# Side-chain replacements in a minibinder against the copper chaperone PCu(A)C

The target is the copper chaperone PCu(A)C from Gammaproteobacteria.

Target sequence: MLKMFRLVMVLFAASYTALAGAADMGAMVMHPWVREAPPTAAALGAFMVLQNHGAKPLVLVGAESAAAGEVQLHRTVMADGMAKMIRQNSIEIPAGGQVEFKPGDYHLMLMKPKQVLKAGDKVGITLKFKDGSSLPATFEVRAGMAMPMNHGNMHSGH

Starting binder sequence: MDIKEFLDAVEKGEGMISIKEMIKFLKKQLKKGNDLKSLMEELDKAKVAAEAFVQFLQDQMDMGNAKDLKSLIKELEKVLAKQ

Predicted complex (target, then binder):
Amino acid sequence: MLKMFRLVMVLFAASYTALAGAADMGAMVMHPWVREAPPTAAALGAFMVLQNHGAKPLVLVGAESAAAGEVQLHRTVMADGMAKMIRQNSIEIPAGGQVEFKPGDYHLMLMKPKQVLKAGDKVGITLKFKDGSSLPATFEVRAGMAMPMNHGNMHSGH
Amino acid sequence: MDIKEFLDAVEKGEGMISIKEMIKFLKKQLKKGNDLKSLMEELDKAKVAAEAFVQFLQDQMDMGNAKDLKSLIKELEKVLAKQ
Repeated sequence: MLKMFRLVMVLFAASYTALAGAADMGAMVMHPWVREAPPTAAALGAFMVLQNHGAKPLVLVGAESAAAGEVQLHRTVMADGMAKMIRQNSIEIPAGGQVEFKPGDYHLMLMKPKQVLKAGDKVGITLKFKDGSSLPATFEVRAGMAMPMNHGNMHSGH
Repeated sequence: MDIKEFLDAVEKGEGMISIKEMIKFLKKQLKKGNDLKSLMEELDKAKVAAEAFVQFLQDQMDMGNAKDLKSLIKELEKVLAKQ
């Protein structure tokens, strides 16, 4: 019993070290979603909050999905009289911090969608980091954030 | 400027374009009778640079900045005036 427990601890520790280096670095995907688009769309936007609970900066360098030909990292900024729609080579998530991917800011672009995606569908996206680790996440396809409803949408029905 | 010229300008600027030039382009689309949905469909059929601009347009709708081309133009003019 005690000898088998020590052997299991050693094997688990060795396996855990490999998995902890890749899986348990404290990276978490919160609120992942894909914006539904018409069937003819050449790309779809995807959003999340990427958290880093680890003690070191985490550098996102890419992503992959079976639902798309390519996944790109993008940011939109409006400043200095310019609209800047810039592909990002990497995005750093500070130690103990987070980066929000939201409309008008950082986002993933799912290029050349391989199928029509509808609200409620699930899309697997695997995040790739500079240290060689990966983080798979399941994104839900949703209609875009609702525009504020004009109170007039109920006027004709009253 | 037509759609090809506008997208060429966006690509030449590496995804950066002046808000003034964007407004000028959108006003031309409005005068031609295009709406936001039709414009995004035309852009989807064009070059790779169009995908980033289509995402920009969808973002503005989701942020509540645009319900149509006219409201988007007004919002962009407002942003430009603050800068």

All structures and binding effects here are computed, not measured.

## Design 1: p.Asp44Ala

Binder loop residue Asp44 rests against target Ala41 and hydrogen-bonds to the backbone of target Ala42. What happens when it becomes alanine?

Prediction: The modelled interaction gets stronger, and this becomes the working design. Ala44 keeps the Ala41 contact without the hydrogen bond, while binder Met61 gains contact with target Ala146. A methyl group may suit this alanine-rich patch better than a carboxylate, which is costly to take out of water.

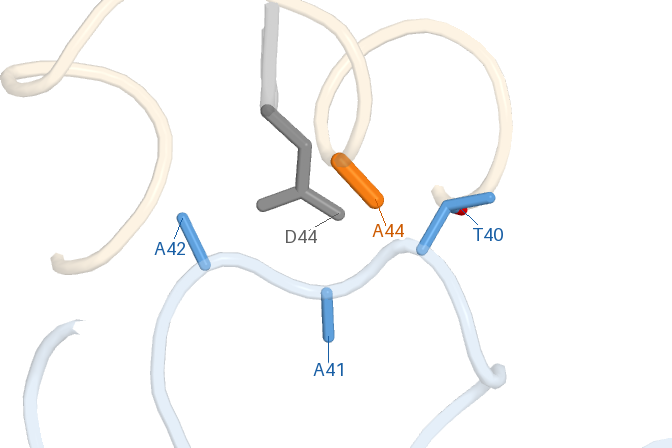
The p.Asp44Ala replacement, with the old side chain gray, the new one orange, and target Thr40, Ala41 and Ala42 blue. Throughout, dashed lines are the polar contacts of just the one model drawn; the text counts only contacts that most of the models share.

## Design 2: p.Ile17Val, p.Glu51Ile and p.Gln55Asn

Binder Ile17 pairs backbones with target Ala83. On binder helix 4, Glu51 touches target Ala42 and Ala43, while Gln55 touches target Met109 and hydrogen-bonds to target Arg35 and Gly45. What do valine, isoleucine and asparagine do in their respective places?

Prediction: Predicted affinity increases, and all three are carried forward. Val17 adds contact with target Met85, and Ile51 with target Met111. Asn55 still bonds to Arg35 but trades Gly45 for target His107. Extra nonpolar packing and the new hydrogen bond may both help, though their contributions cannot be separated.

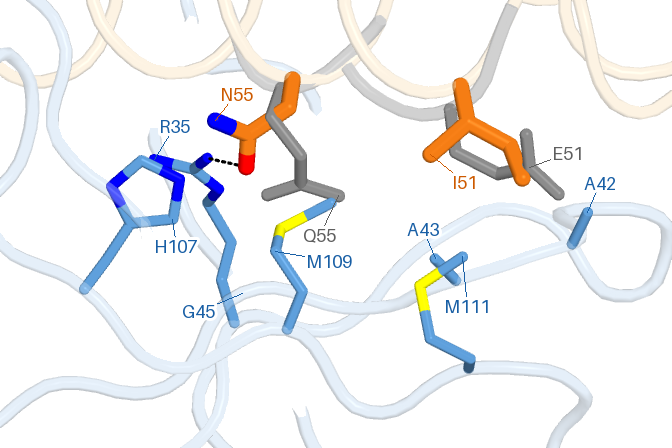
The p.Gln55Asn and p.Glu51Ile replacements with target Arg35, Ala42, Ala43, Gly45, His107, Met109 and Met111.

## Design 3: p.Ile19Trp

Ile19, in binder helix 2, lies against target Met78, Gly81 and Met82 and shares a backbone hydrogen bond with Gly81. How does tryptophan fare here?

Prediction: It is predicted to destabilize the complex greatly, so Ile19 stays. Trp19 keeps the same partners, but binder Asn55 loses its bond to target His107, and binder Phe56 leaves target Thr76. Although other contacts form, the bulky ring probably shifts the binder into a poorer fit.

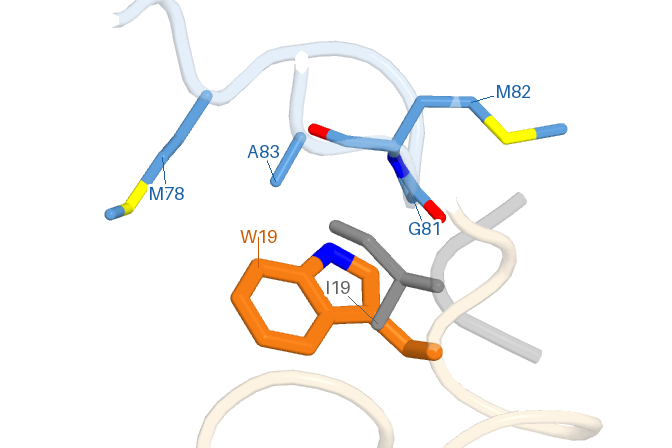
The p.Ile19Trp replacement with target Met78, Gly81, Met82 and Ala83.

## Design 4: p.Met61Ala

Met61, on binder helix 4, contacts Met145 and Ala146 in a target loop. What follows from shortening it to alanine?

Prediction: The modelled interaction gets weaker, and the working design keeps methionine. Ala61 makes no lasting contact with the target, probably because a methyl group cannot reach the loop.

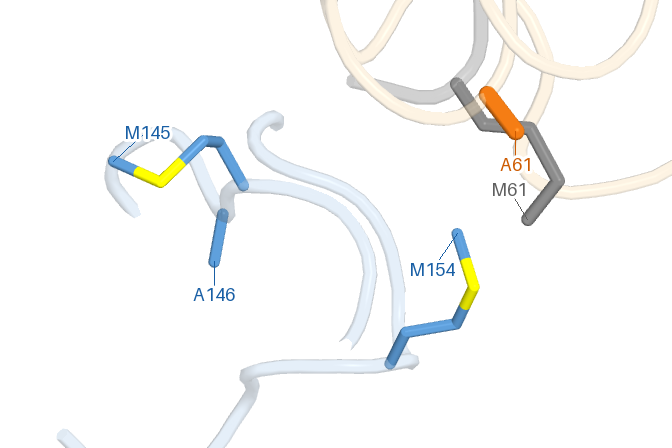
The p.Met61Ala replacement with target Met145, Ala146 and Met154.

## Design 5: p.Phe56Tyr, p.Gln58Glu and p.Gln83Trp

On binder helix 4, Phe56 touches target Thr76, Met78, Ala83 and Met85, and Gln58 touches target Arg35. The binder's terminal Gln83 hydrogen-bonds to the backbone of target Asp80 and Gly81. What if they become tyrosine, glutamate and tryptophan, respectively?

Prediction: Predicted affinity decreases sharply, and none is kept. Glu58 forms a salt bridge with Arg35, but Tyr56 retains only Met78, and Trp83 lies along the target without those hydrogen bonds. The lost packing and bonds may outweigh the new charge pair, though no single replacement can be blamed.

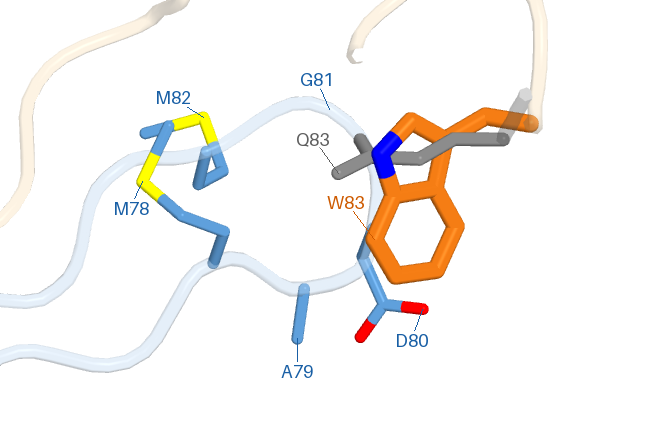
The p.Gln83Trp replacement with target Met78, Ala79, Asp80, Gly81 and Met82.

## Design 6: p.Gly15Arg

Gly15, in a binder loop, shares a backbone hydrogen bond with target Met85. What is the effect of arginine here?

Prediction: The modelled interaction gets much weaker, so glycine remains. Arg15 keeps the bond and adds nothing, while binder Ile51 and Phe56 lose target Met111 and Met85, respectively. Glycine's small size or backbone freedom may help the binder settle against the target.

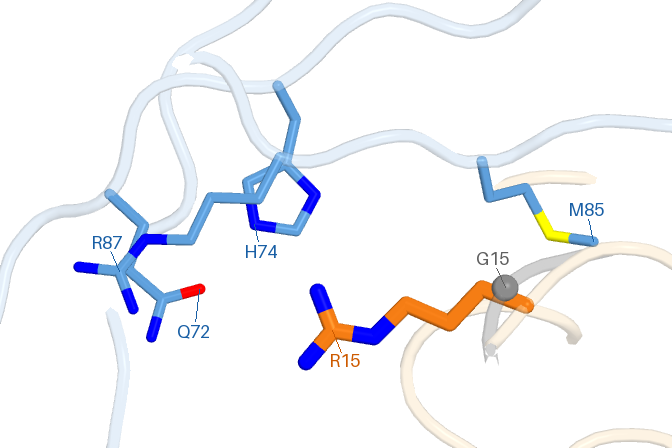
The p.Gly15Arg replacement with target Gln72, His74, Met85 and Arg87.

## Design 7: p.Met61Glu

Binder Met61 sits against target Met145 and Ala146. How does glutamate compare?

Prediction: Predicted affinity is about the same, and Met61 is retained. Glu61 only grazes Met145, so contacts alone do not explain why it fares better than alanine. A long side chain may matter more here than a nonpolar one.

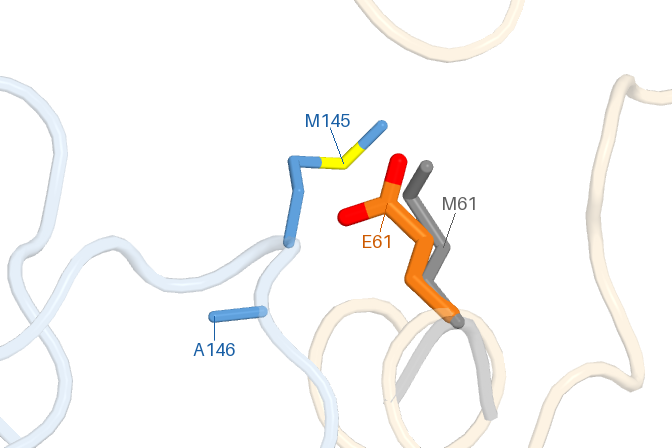
The p.Met61Glu replacement with target Met145 and Ala146.

## Design 8: p.Asp62Ile

Asp62, on binder helix 4, forms a salt bridge with target Arg35, touches target Pro103 and hydrogen-bonds to the backbone of target Met145. What does isoleucine do instead?

Prediction: This replacement is predicted to destabilize the complex and is dropped. Ile62 merely leans on Arg35, and neighboring binder Met61 and Met63 lose contacts too. The likely cause is that a hydrocarbon side chain can supply neither the charge nor the hydrogen bond.

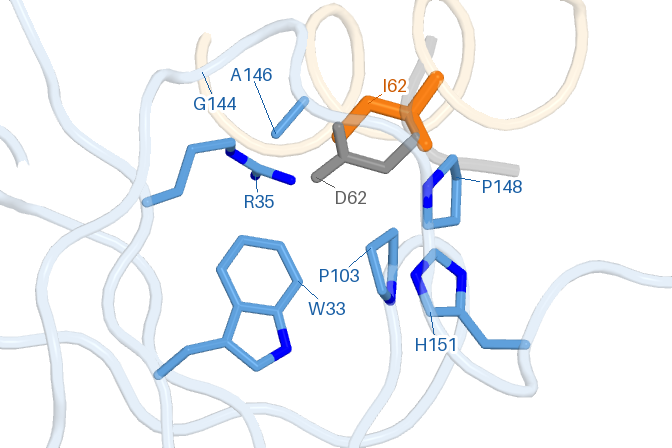
The p.Asp62Ile replacement with target residues including Trp33, Arg35, Pro103 and Gly144.

## Design 9: p.Lys45Val

Binder loop residue Lys45 has no persistent partner on the target. What happens with valine in its place?

Prediction: Predicted affinity increases greatly, making this the working design. Val45 only brushes target Ala42, but binder Val10, Asn55 and Leu76 gain packing against target Met85, His107 and Met78, respectively. Binder Val17 and Phe56 give up some contact. The benefit seems indirect: a branched, uncharged residue may reshape the loop and adjust how the binder sits.

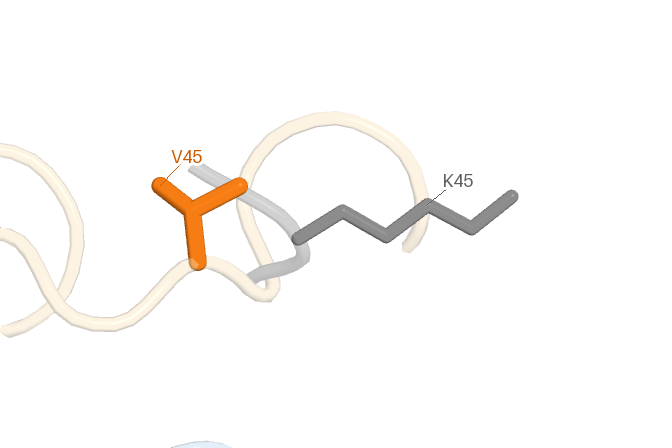
The p.Lys45Val replacement, with the old binder overlaid on the new pose and no target residue near enough to draw.

## Design 10: p.Met40Leu

Met40, in binder helix 3, makes only glancing contact with target Ala146. How does leucine perform?

Prediction: The modelled interaction gets far weaker, and Met40 stays. Leu40 has the same faint contact, while binder Val10 and Leu76 lose their packing on target Met85 and Met78. Branching may disturb how the binder's helices fit together, but the local contacts do not explain so large an effect.

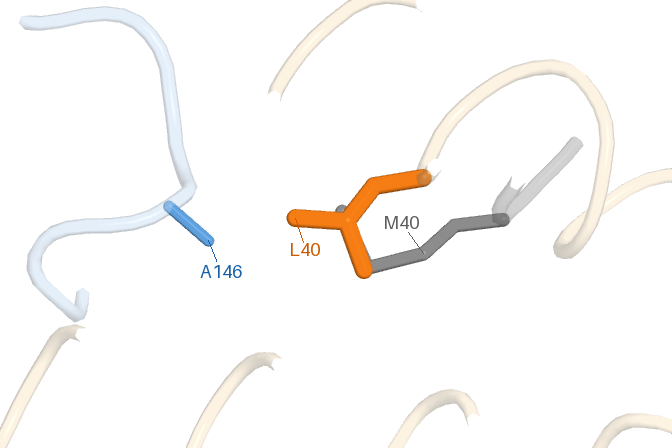
The p.Met40Leu replacement with target Ala146.

## Design 11: p.Met16Pro, p.Met40Val and p.Gln83Arg

Met16, in the binder's strand, contacts target Lys84 and Ile86. Binder Met40 grazes target Ala146, and binder Gln83 hydrogen-bonds to the backbone of target Met78, Asp80 and Gly81. What comes of placing proline, valine and arginine at these respective sites?

Prediction: Together they are predicted to destabilize the complex severely, and all are discarded. Pro16 touches target Met82 and Lys84, Val40 rests on Ala146, and Arg83 finds no stable partner. Binder Gly15 also loses its backbone bond to target Met85. Proline may distort the strand while the terminus comes loose, but this design isolates neither cause.

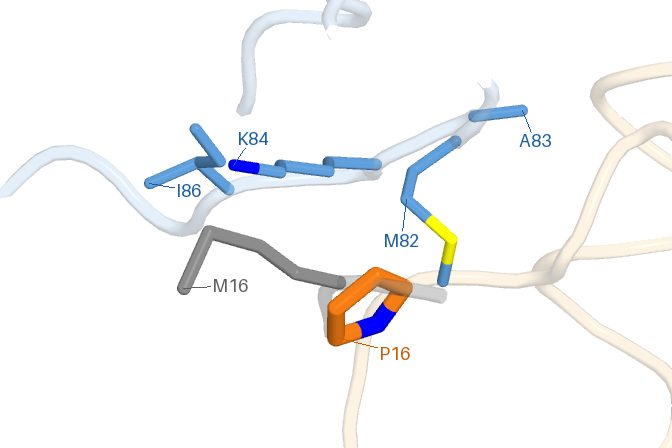
The p.Met16Pro replacement with target Met82, Ala83, Lys84 and Ile86.

## Design 12: p.Val54Leu

Val54 lies on binder helix 4 without sustained target contact. What does leucine bring?

Prediction: The modelled interaction is essentially unchanged, and valine stays. Leu54 does not engage the target either, which probably explains why the extra bulk is tolerated.

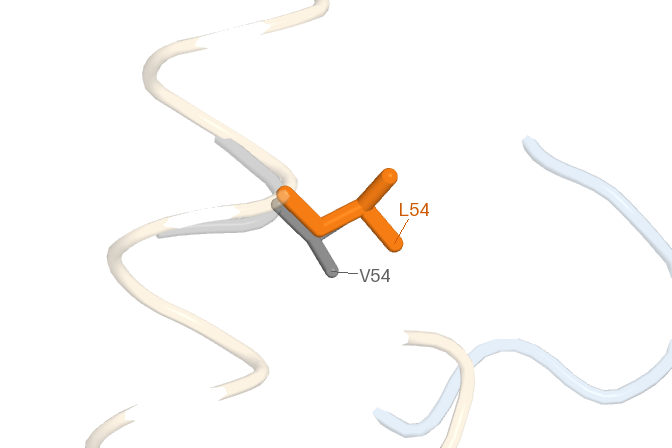
The p.Val54Leu replacement, with no target residue close enough to show.

## Design 13: p.Glu14Gly

Binder loop residue Glu14 lightly touches target Ile86. What if glycine takes its place?

Prediction: Predicted affinity holds about level, so the working design keeps Glu14. Gly14 has similarly marginal contact with Ile86, suggesting that the glutamate side chain contributes little.

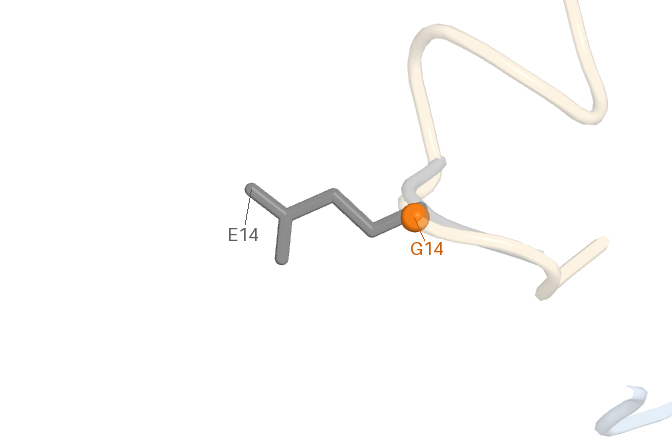
The p.Glu14Gly replacement, with no target residue within drawing range.

## Design 14: p.Phe56His

Binder Phe56 now nestles against target Thr76, Met78 and Met85. How does a histidine ring compare?

Prediction: With histidine, predicted affinity decreases, and phenylalanine is retained. His56 contacts target Ala83, Lys84 and Met85, leaving Thr76 and Met78, and binder Gly15 loses its backbone bond to Met85. A smaller, more polar ring probably suits this methionine-rich surface less well.

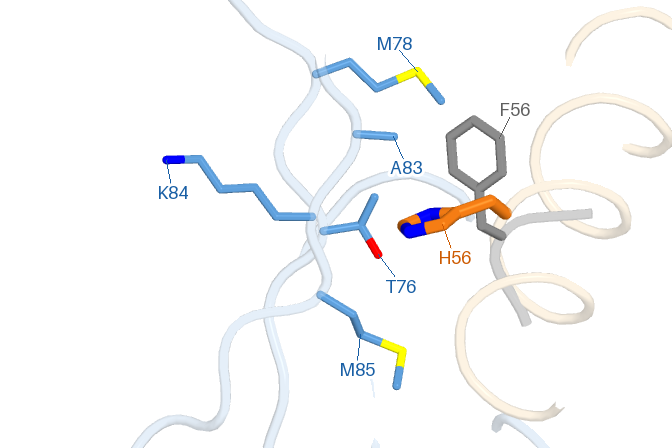
The p.Phe56His replacement with target Thr76, Met78, Ala83, Lys84 and Met85.

## Design 15: p.Ala52Asn

Ala52, on binder helix 4, touches target Met85. What is the result of putting asparagine there?

Prediction: Little changes in the predicted stability of the complex, and Ala52 remains. Asn52 still touches Met85, although binder Val10 and Phe56 no longer do. The larger side chain may make up for the packing it displaces.

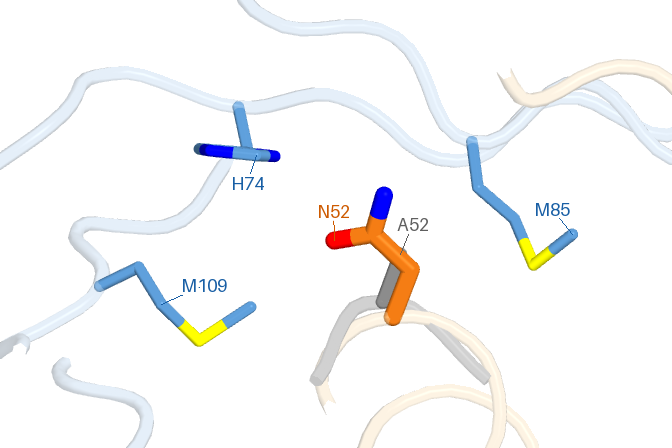
The p.Ala52Asn replacement with target His74, Met85 and Met109.

## Which design comes out best?

Design 9 does, with predicted affinity far above that of the starting binder. It carries p.Ile17Val, p.Asp44Ala, p.Lys45Val, p.Glu51Ile and p.Gln55Asn, and its interface is modelled with confidence.

Final binder sequence: MDIKEFLDAVEKGEGMVSIKEMIKFLKKQLKKGNDLKSLMEELAVAKVAAIAFVNFLQDQMDMGNAKDLKSLIKELEKVLAKQ

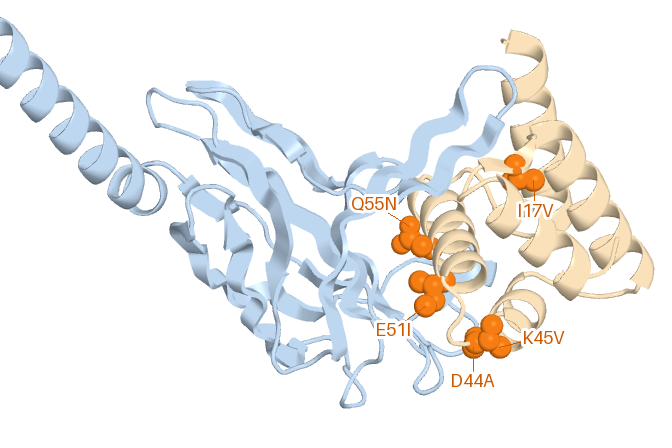
The whole final complex, with the target pale blue, the binder pale orange and side chains that differ from the start as orange spheres.

## What does this target want from a binder?

The predictions favor backbone bonds from binder Gly15, Val17 and Ile19 to target Met85, Ala83 and Gly81, backed by nonpolar packing on the target's methionines. Binder Phe56 spans target Met78 and Met85, with binder Val10, Ile19 and Leu76 alongside, and binder Ile51 covers target Met109 and Met111.

Around target Arg35, they favor polar partners: binder Asn55 for hydrogen bonding, and binder Asp59 and Asp62 for salt bridges. Of these, only Asp62 is tested alone. Binder Gln83 adds bonds to the target backbone, though its contribution is never isolated. Small nonpolar residues are preferred at binder positions 44 and 45, methionine at 40, and a long side chain at 61.

Binder positions 14, 52 and 54 tolerate the replacements tried. The predictions argue against arginine at binder position 15, tryptophan at 19, leucine at 40, a polar ring at 56, alanine at 61 and a hydrocarbon in place of the acid at 62.